Target, a bacterial HTH hxlR-type domain-containing protein: MRRYANSTSFKRSNCAVACTLDLIGDKWTLLIIRDMFFGKTRYKEFQDSEEGIPTNILTNRLRKLESAGLVAKSPYQKNPVRYEYRLTEAGRSLGPILKSIINWAGEYIPGVRRPKASQTRTTG

Starting binder, a nanobody (VHH) of 120 residues: QLQLVESGGGLVQAGGSLRLSCTASGFGFVMGWFRQGPGKEREFVASIEWFYDRTYYADSVKGRFTISRDNAKNTLYLQMNSLKSEDTAVYYCAAGPVWRPGREEYYEYWGKGTRVTVSS

A model of the two together, with the target as the first chain:
């Protein structure tokens, strides 16, 4: 990205890593995506995660994910209207990135939860 | 589209063992096994999720069956030990995008099945 433009859209550069971080590189966004992979679909379920995402941040991140096409929002109740949030095909494509994070952290960060396959499995 | 192909079914005596395999053509966050016995509805057997290899088993197979996956080969396995006549069924490999073990509606892709017959 060039710094000369006075665009209403901010983009630090065209680097793929930078673009990815601008989209999902905060403390919360990948945790919301993780929770969706584990079947959570409702706002309170995300809010109740053990990391304790603040309400204003959760609201903002769900909107950002929907706007980016990674999450789809749909009503499941009418009175009052309540929404569920589900990964789109594009959102599901982030699975390998999360898996790589889990594997790297399990190897290099002490005390993190590790995949069972990397712990004690007796496979040939 | 994700394609799933089972193999390893056959005839085995009660008390024996079999290993089922399922080759997948792509990524499935959750993979699992279901089975359908003669005259019965399809039932859940086991599932495994990709992030932490967490597993979940139907009570009827706990301690006898082991689910595993080899991500390098895109292959799911079901090791079946101490087989009983009640285990006779067509076994289906299934895959889905989210972890809801035992919930058939969350599995979007299905194999054609492999038959297991346990003789007494």
């Amino acid at each position: 990205m060039r710094r000369y433009a006075n665009s209403t859209s901010f983009k630090r550069s065209n680097c793929a890593v930078a673009c990815t971080l601008d989209l999902i590189g905060d403390k919360w966004t990948l945790l919301i995506i993780r929770d969706m992979f584990f079947g959570k679909t409702r706002y309170k379920e995300f809010q109740d995660s053990e990391e304790g995402i603040p309400t204003n941040i959760l609201t903002n991140r769900l909107r950002k994910l929907e706007s980016a096409g990674l999450v789809a929002k749909s009503p499941y109740q009418k009175n009052p209207v309540r929404y569920e949030y589900r990964l789109t095909e594009a959102g599901r494509s982030l699975g390998p990135i999360l898996k790589s994070i889990i594997n790297w952290a399990g190897e290099y960060i002490p005390g993190v939860r590790r995949p069972k396959a990397s712990q004690t499995r007796t496979t040939g | 589209q994700l394609q799933l192909v089972e193999s390893g079914g056959g005839l085995v005596q009660a008390g024996g063992s079999l290993r089922l395999s399922c080759t997948a053509s792509g990524f499935g966050f959750v993979m699992g096994w279901f089975r359908q016995g003669p005259g019965k509805e399809r039932e859940f057997v086991a599932s495994i999720e990709w992030f932490y290899d967490r597993t979940y088993y139907a009570d009827s197979v706990k301690g006898r069956f082991t689910i595993s996956r080899d991500n390098a080969k895109n292959t799911l396995y079901l090791q079946m030990n101490s087989l009983k006549s009640e285990d006779t069924a067509v076994y289906y490999c299934a895959a889905g995008p989210v972890w809801r073990p035992g919930r058939e509606e969350y599995y979007e892709y299905w194999g054609k099945g492999t038959r297991v017959t346990v003789s007494s």

The site on the target comprised a helix end carrying Phe37 and Phe38, the adjoining loop residue Gly39, a helical stretch from Arg92 to Ile102, and the segment from Arg113 to Ala117. The nanobody met it with Phe29, residues 49 to 54, residues 97 to 100 and Glu108. Numbering is sequential along each chain and follows no antibody scheme.

All structures and changes in binding were computed, and none was measured experimentally. Each mutant was made from and compared with the template, meaning the best design up to that point.

## Mutant 1: P97G

Binder Pro97 rested against target Arg92. With glycine in its place, the nanobody was predicted to bind much worse. No reliable binding arrangement emerged, perhaps because the proline ring both supplied a contact and stiffened its loop.

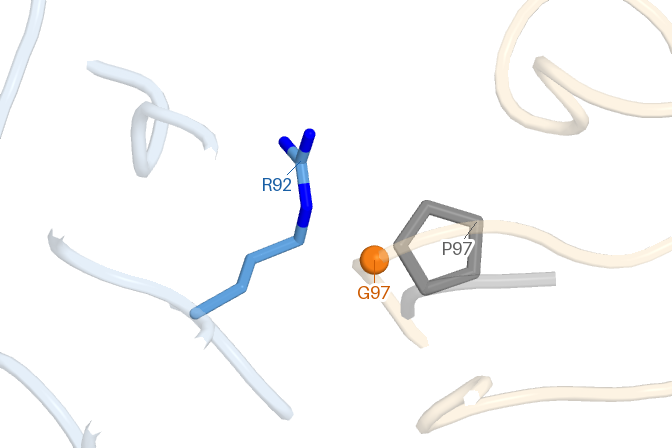
The P97G site, with the old side chain in gray, the new residue in orange and target Arg92 in blue. Throughout, dashed lines are the polar contacts of just the one model drawn; a bond that most other predictions lack is treated as absent in the text.

## Mutant 2: E49L

Binder Glu49 lay against target Phe38. Substituting leucine was predicted to be strongly deleterious. The mutant could not be placed on the target with confidence. Leucine would ordinarily suit an aromatic neighbour, so that contact did not explain the loss.

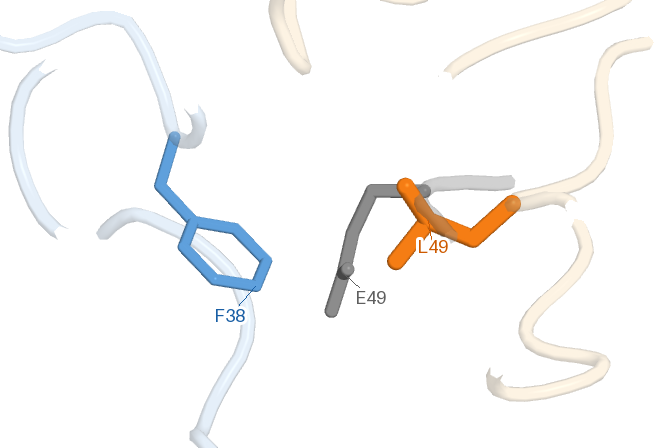
E49L beside target Phe38.

## Mutant 3: R54I

Binder Arg54 also leaned on target Phe38. The isoleucine mutant was predicted to bind better and became the template. Ile54 only grazed target Phe38 and Arg113, so the gain may have come partly from removing a positive charge near the basic Arg113 and Lys116.

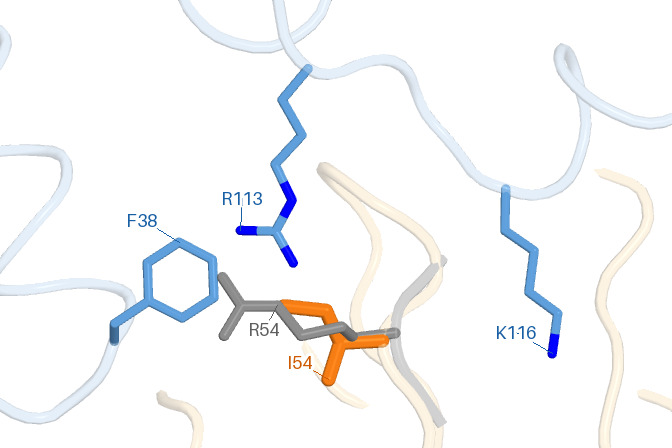
R54I with target Phe38, Arg113 and Lys116.

## Mutant 4: W50Y

Binder Trp50 covered target Gly95, Pro96 and Lys99, and its backbone hydrogen-bonded to Lys99. Tyrosine was predicted to be beneficial, making W50Y/R54I the template. Tyr50 kept these interactions, while binder Phe27 gained contact with target Phe37, Gly95 and Pro96. The smaller ring probably left room for Phe27 to settle in.

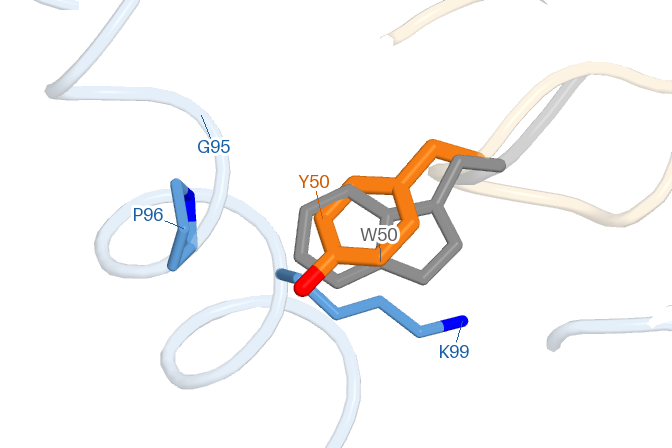
W50Y with target Gly95, Pro96 and Lys99.

## Mutant 5: F51V

Binder Phe51 sat among target Phe37, Phe38, Gly95, Leu98, Lys99 and Ile102, with a backbone hydrogen bond to Lys99. Predicted binding was much worse with valine. Val51 reached only Lys99 and Ile102, the hydrogen bond disappeared, and binder Phe27 left target Phe37. Valine was probably too short to fill this largely hydrophobic pocket.

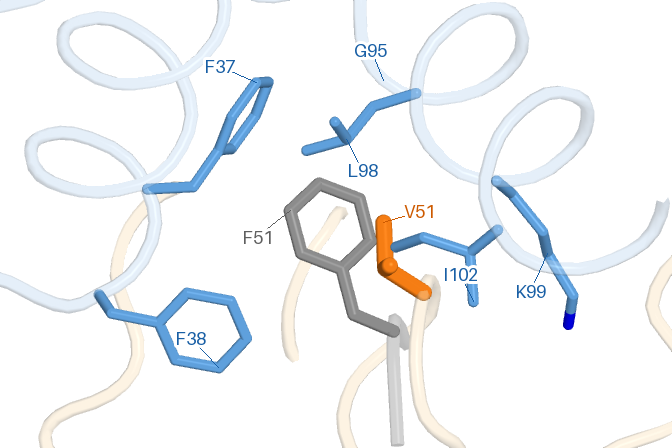
F51V among target Phe37, Phe38, Gly95, Leu98, Lys99 and Ile102.

## Mutant 6: I54V

In the template, binder Ile54 brushed target Phe38, Arg113 and Lys116. Shortening it to valine was predicted to be deleterious, so isoleucine stayed. Val54 retained only a faint contact with Arg113. Both residues are uncharged, which suggested that side-chain reach also mattered here.

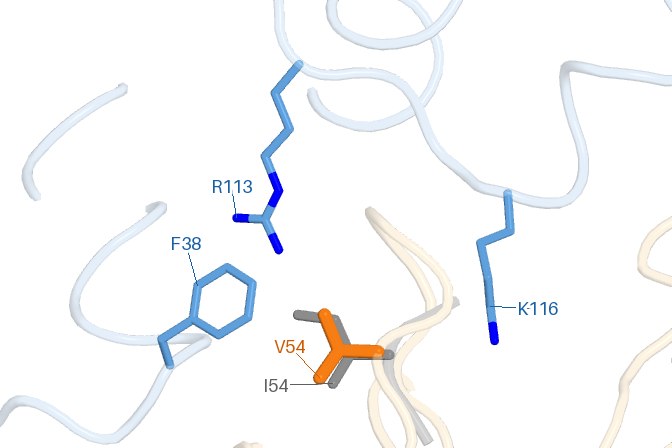
I54V with target Phe38, Arg113 and Lys116.

## Mutant 7: D53W

Binder Asp53 made glancing contact with target Pro115, Lys116 and Ala117. The substitution to tryptophan was predicted to be neutral and was not carried forward. Trp53 lay against Pro115. Tolerance of so different a side chain suggested a peripheral position that contributed little.

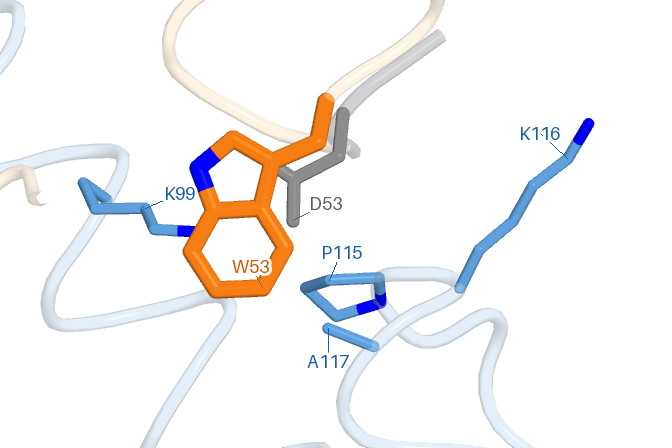
D53W with target Lys99, Pro115, Lys116 and Ala117.

## Mutant 8: R100T

Binder Arg100 donated a hydrogen bond to the backbone of target Gly39. The threonine mutant was predicted to bind worse. Thr100 had no lasting contact with the target, and the salt bridge from binder Glu108 to target Arg92 was also lost. Threonine was presumably too short to reach Gly39.

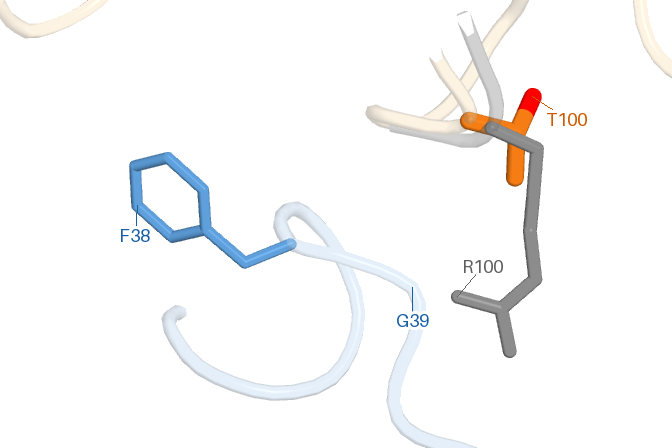
R100T near target Phe38 and Gly39.

## Mutant 9: F29G

Binder Phe29 packed against the target's aromatic pair, Phe37 and Phe38. Removing its side chain was predicted to be highly deleterious. Gly29 made no persistent contact, and binder Glu108 lost its salt bridge, although binder Tyr52 picked up target Phe38. The missing aromatic packing was the likeliest cause.

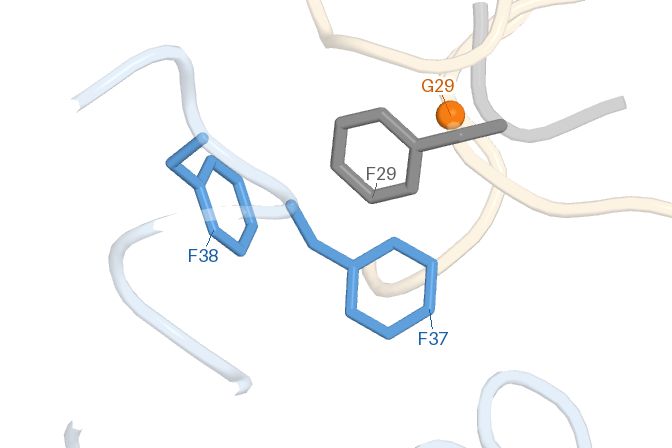
F29G with target Phe37 and Phe38.

## Mutant 10: R100N

Asparagine replaced binder Arg100, the hydrogen-bond partner of target Gly39. This mutant was predicted to bind much worse. Asn100 did not engage the target steadily, and the salt bridge of binder Glu108 was again absent. Asparagine can donate hydrogen bonds but probably lacked the length. The contacts did not explain why it cost more than threonine.

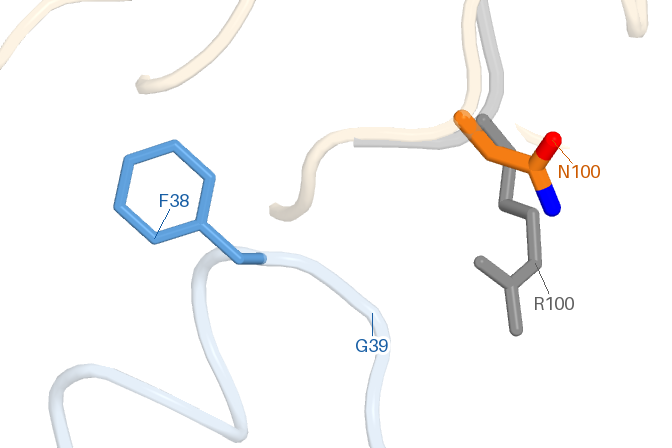
R100N near target Phe38 and Gly39.

## Mutant 11: W99P

Binder Trp99 formed a backbone-to-backbone hydrogen bond with target Phe37 and rested on Phe38. Proline was predicted to be severely deleterious. Pro99 still touched Phe38, but the hydrogen bond was gone and the nanobody shifted on the target. Proline has no amide hydrogen and restricts the backbone, either of which could have broken this anchor.

In the shifted complex, binder Phe27 lost target Phe37 and Gly95, and binder Phe29 lost target Phe38. Binder Tyr52 and Ile54 met target Phe38 and Pro115, respectively, and binder Asp53 formed a salt bridge with target Lys99, evidently without compensating.

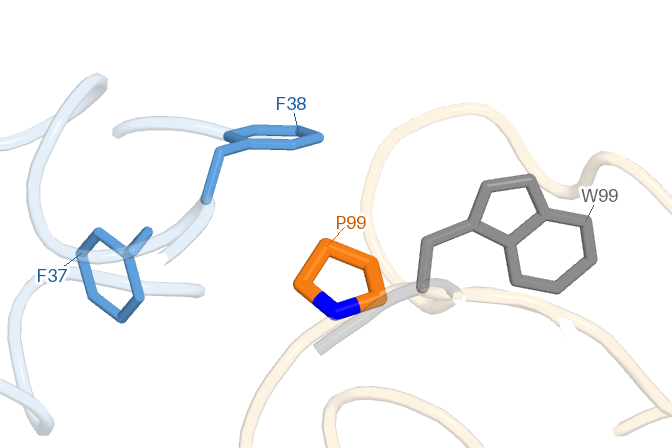
W99P with target Phe37 and Phe38, the old binder superimposed on the new pose.

## Mutant 12: F29I

Isoleucine was substituted for binder Phe29, which spanned target Phe37 and Phe38. Much worse binding was predicted. Ile29 touched Phe37 alone, binder Phe27 came away from that residue, and binder Glu108 lost its salt bridge. Hydrophobicity apparently did not suffice without a ring broad enough to meet both phenylalanines.

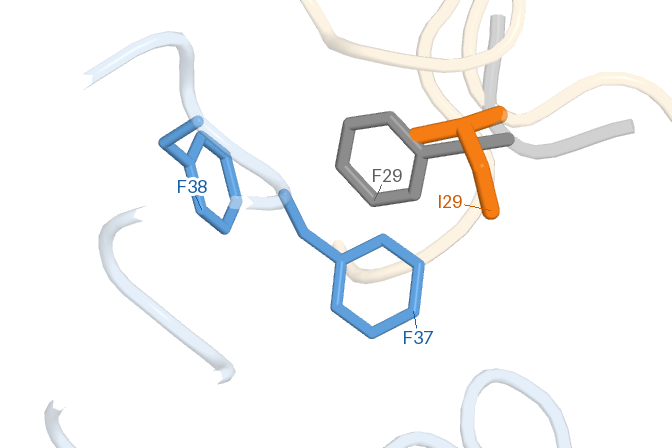
F29I with target Phe37 and Phe38.

## Mutant 13: Y52V

Binder Tyr52 lay along target Ile102, Arg113, Arg114 and Pro115, and its backbone hydrogen-bonded to that of Lys116. With valine here, the nanobody was predicted to bind far worse. The modelled complex was too uncertain to assign contacts. A small branched residue plausibly could not bridge the target's helix and the loop beyond it.

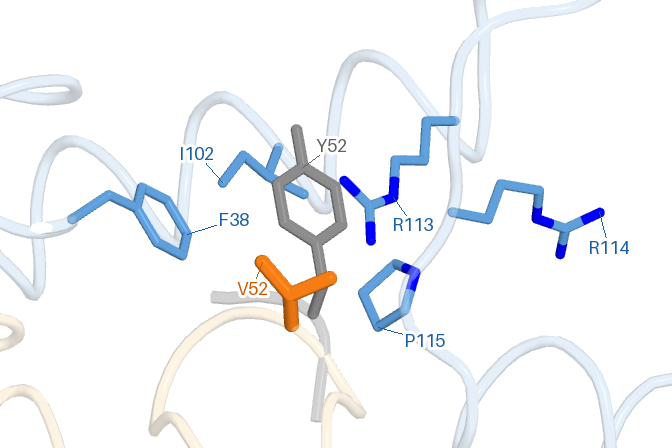
Y52V overlaid on the earlier design's pose, with target Phe38, Ile102, Arg113, Arg114 and Pro115.

## Mutant 14: V30Q

Binder Val30, next to Phe29, had no consistent contact with the target. Glutamine was predicted to be beneficial, and V30Q/W50Y/R54I became the template. Gln30 likewise stayed clear of the target, and the salt bridge from binder Glu108 to target Arg92 was lost, suggesting that it was dispensable. The contacts did not account for the gain, though an effect on the nanobody's own loop was possible.

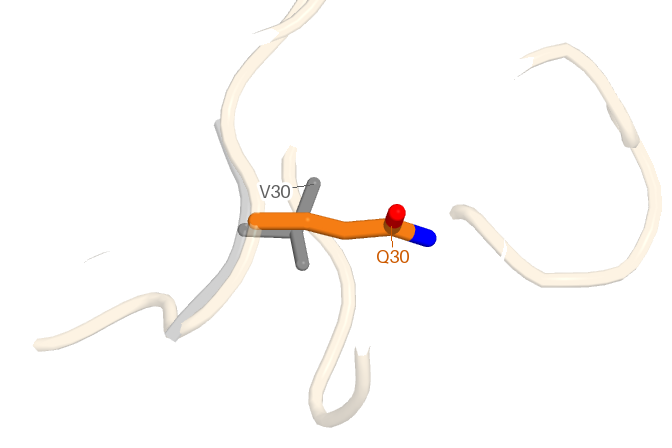
V30Q, with no target residue close enough to be drawn.

## Mutant 15: F51L

Leucine replaced binder Phe51 in the pocket formed by target Phe37, Phe38, Gly95, Leu98, Lys99 and Ile102. The substitution was predicted to be strongly deleterious. Leu51 kept Phe37, Leu98 and Ile102 and added target Arg34, but gave up the rest, including the hydrogen bond to Lys99. Binder Phe27 also lost target Phe37. As with valine, the pocket seemed to need a larger, flat ring.

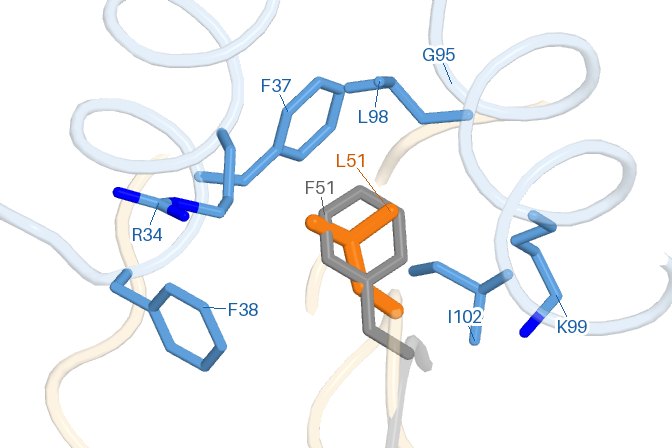
F51L among target Arg34, Phe37, Phe38, Gly95, Leu98, Lys99 and Ile102.

## Mutant 16: E49L

Binder Glu49, still against target Phe38, was changed to leucine in the updated template. The mutant was predicted to bind much worse, and again no dependable complex was obtained. The same result in two backgrounds suggested a role for glutamate beyond its target contact, perhaps in shaping the binding loops.

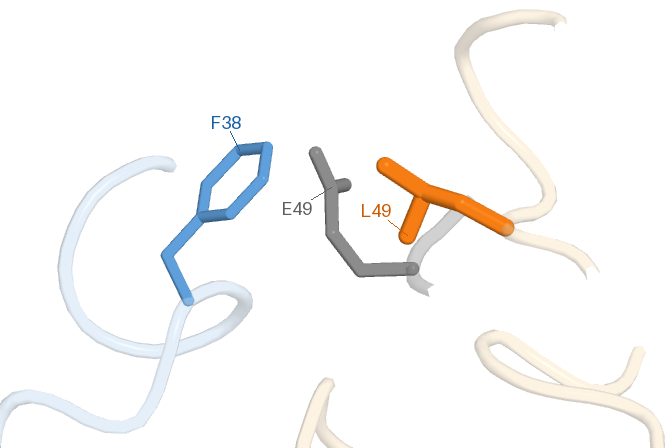
E49L next to target Phe38.

## Mutant 17: F29V

Valine took the place of binder Phe29 against target Phe37 and Phe38. It was predicted to be deleterious. Val29 held only Phe37, and binder Phe27 lost its contact there, again pointing to a need for the ring. Why the penalty was milder than for isoleucine was unclear from the contacts, and the templates differed.

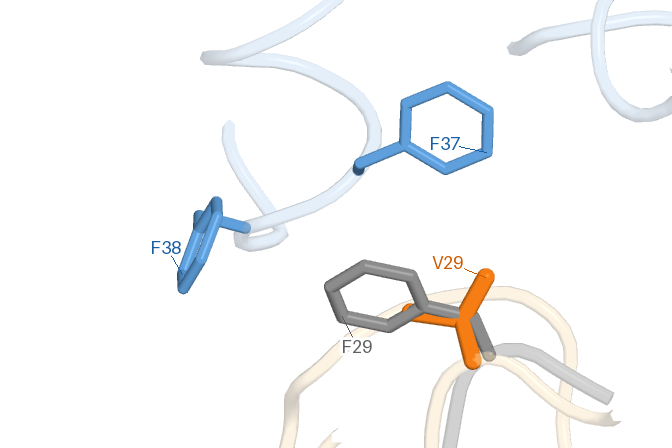
F29V with target Phe37 and Phe38.

## Mutant 18: Y50K

Binder Tyr50 rested on target Pro96 and Lys99, with its backbone hydrogen-bonded to Lys99. Lysine made predicted binding far worse. Lys50 kept only the hydrogen bond, and binder Phe27 lost target Phe37 and Pro96, while binder Ile54 packed more closely against target Arg113. Losing the aromatic surface and placing a positive charge beside Lys99 probably both contributed.

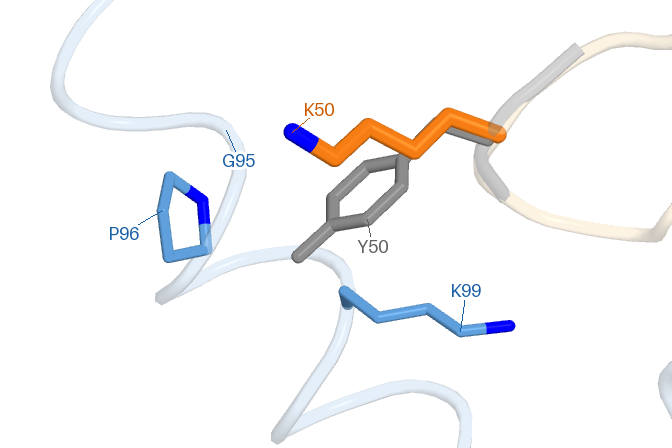
Y50K with target Gly95, Pro96 and Lys99.

## Final design

The best design was V30Q/W50Y/R54I, which had a confidently modelled interface and was predicted to bind much better than the starting nanobody.

Final sequence: QLQLVESGGGLVQAGGSLRLSCTASGFGFQMGWFRQGPGKEREFVASIEYFYDITYYADSVKGRFTISRDNAKNTLYLQMNSLKSEDTAVYYCAAGPVWRPGREEYYEYWGKGTRVTVSS

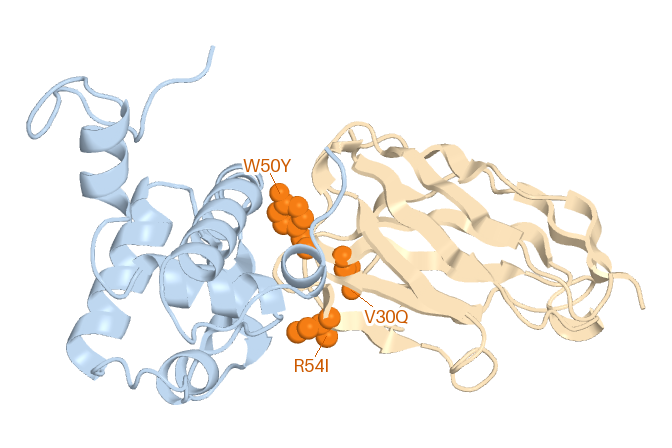
The whole final complex, with the target in pale blue, the binder in pale orange and the side chains that differ from the start as orange spheres.

## What the target wants from a binder

The predictions favored an aromatic core against target Phe37, Phe38 and the helix face from Gly95 to Ile102. On the binder, Phe51 filled the pocket, Phe29 spanned the phenylalanine pair, and Tyr52 extended to the target loop around Arg113. Tyrosine did best of the residues tried at binder position 50, apparently by leaving room for Phe27.

Around that core, the predictions favored keeping binder Glu49 and Pro97, the Trp99 backbone bond to target Phe37, and a long hydrogen-bond donor, arginine, at position 100 for target Gly39. Isoleucine was preferred at binder position 54 and glutamine at 30, while position 53 accepted either aspartate or tryptophan.

The substitutions to avoid, by these predictions, were small or aliphatic residues in place of the binder's core rings, leucine at 49, glycine at 97, proline at 99, short polar residues at 100, and positive charges at 50 or 54, near the target's Lys99 and Arg113.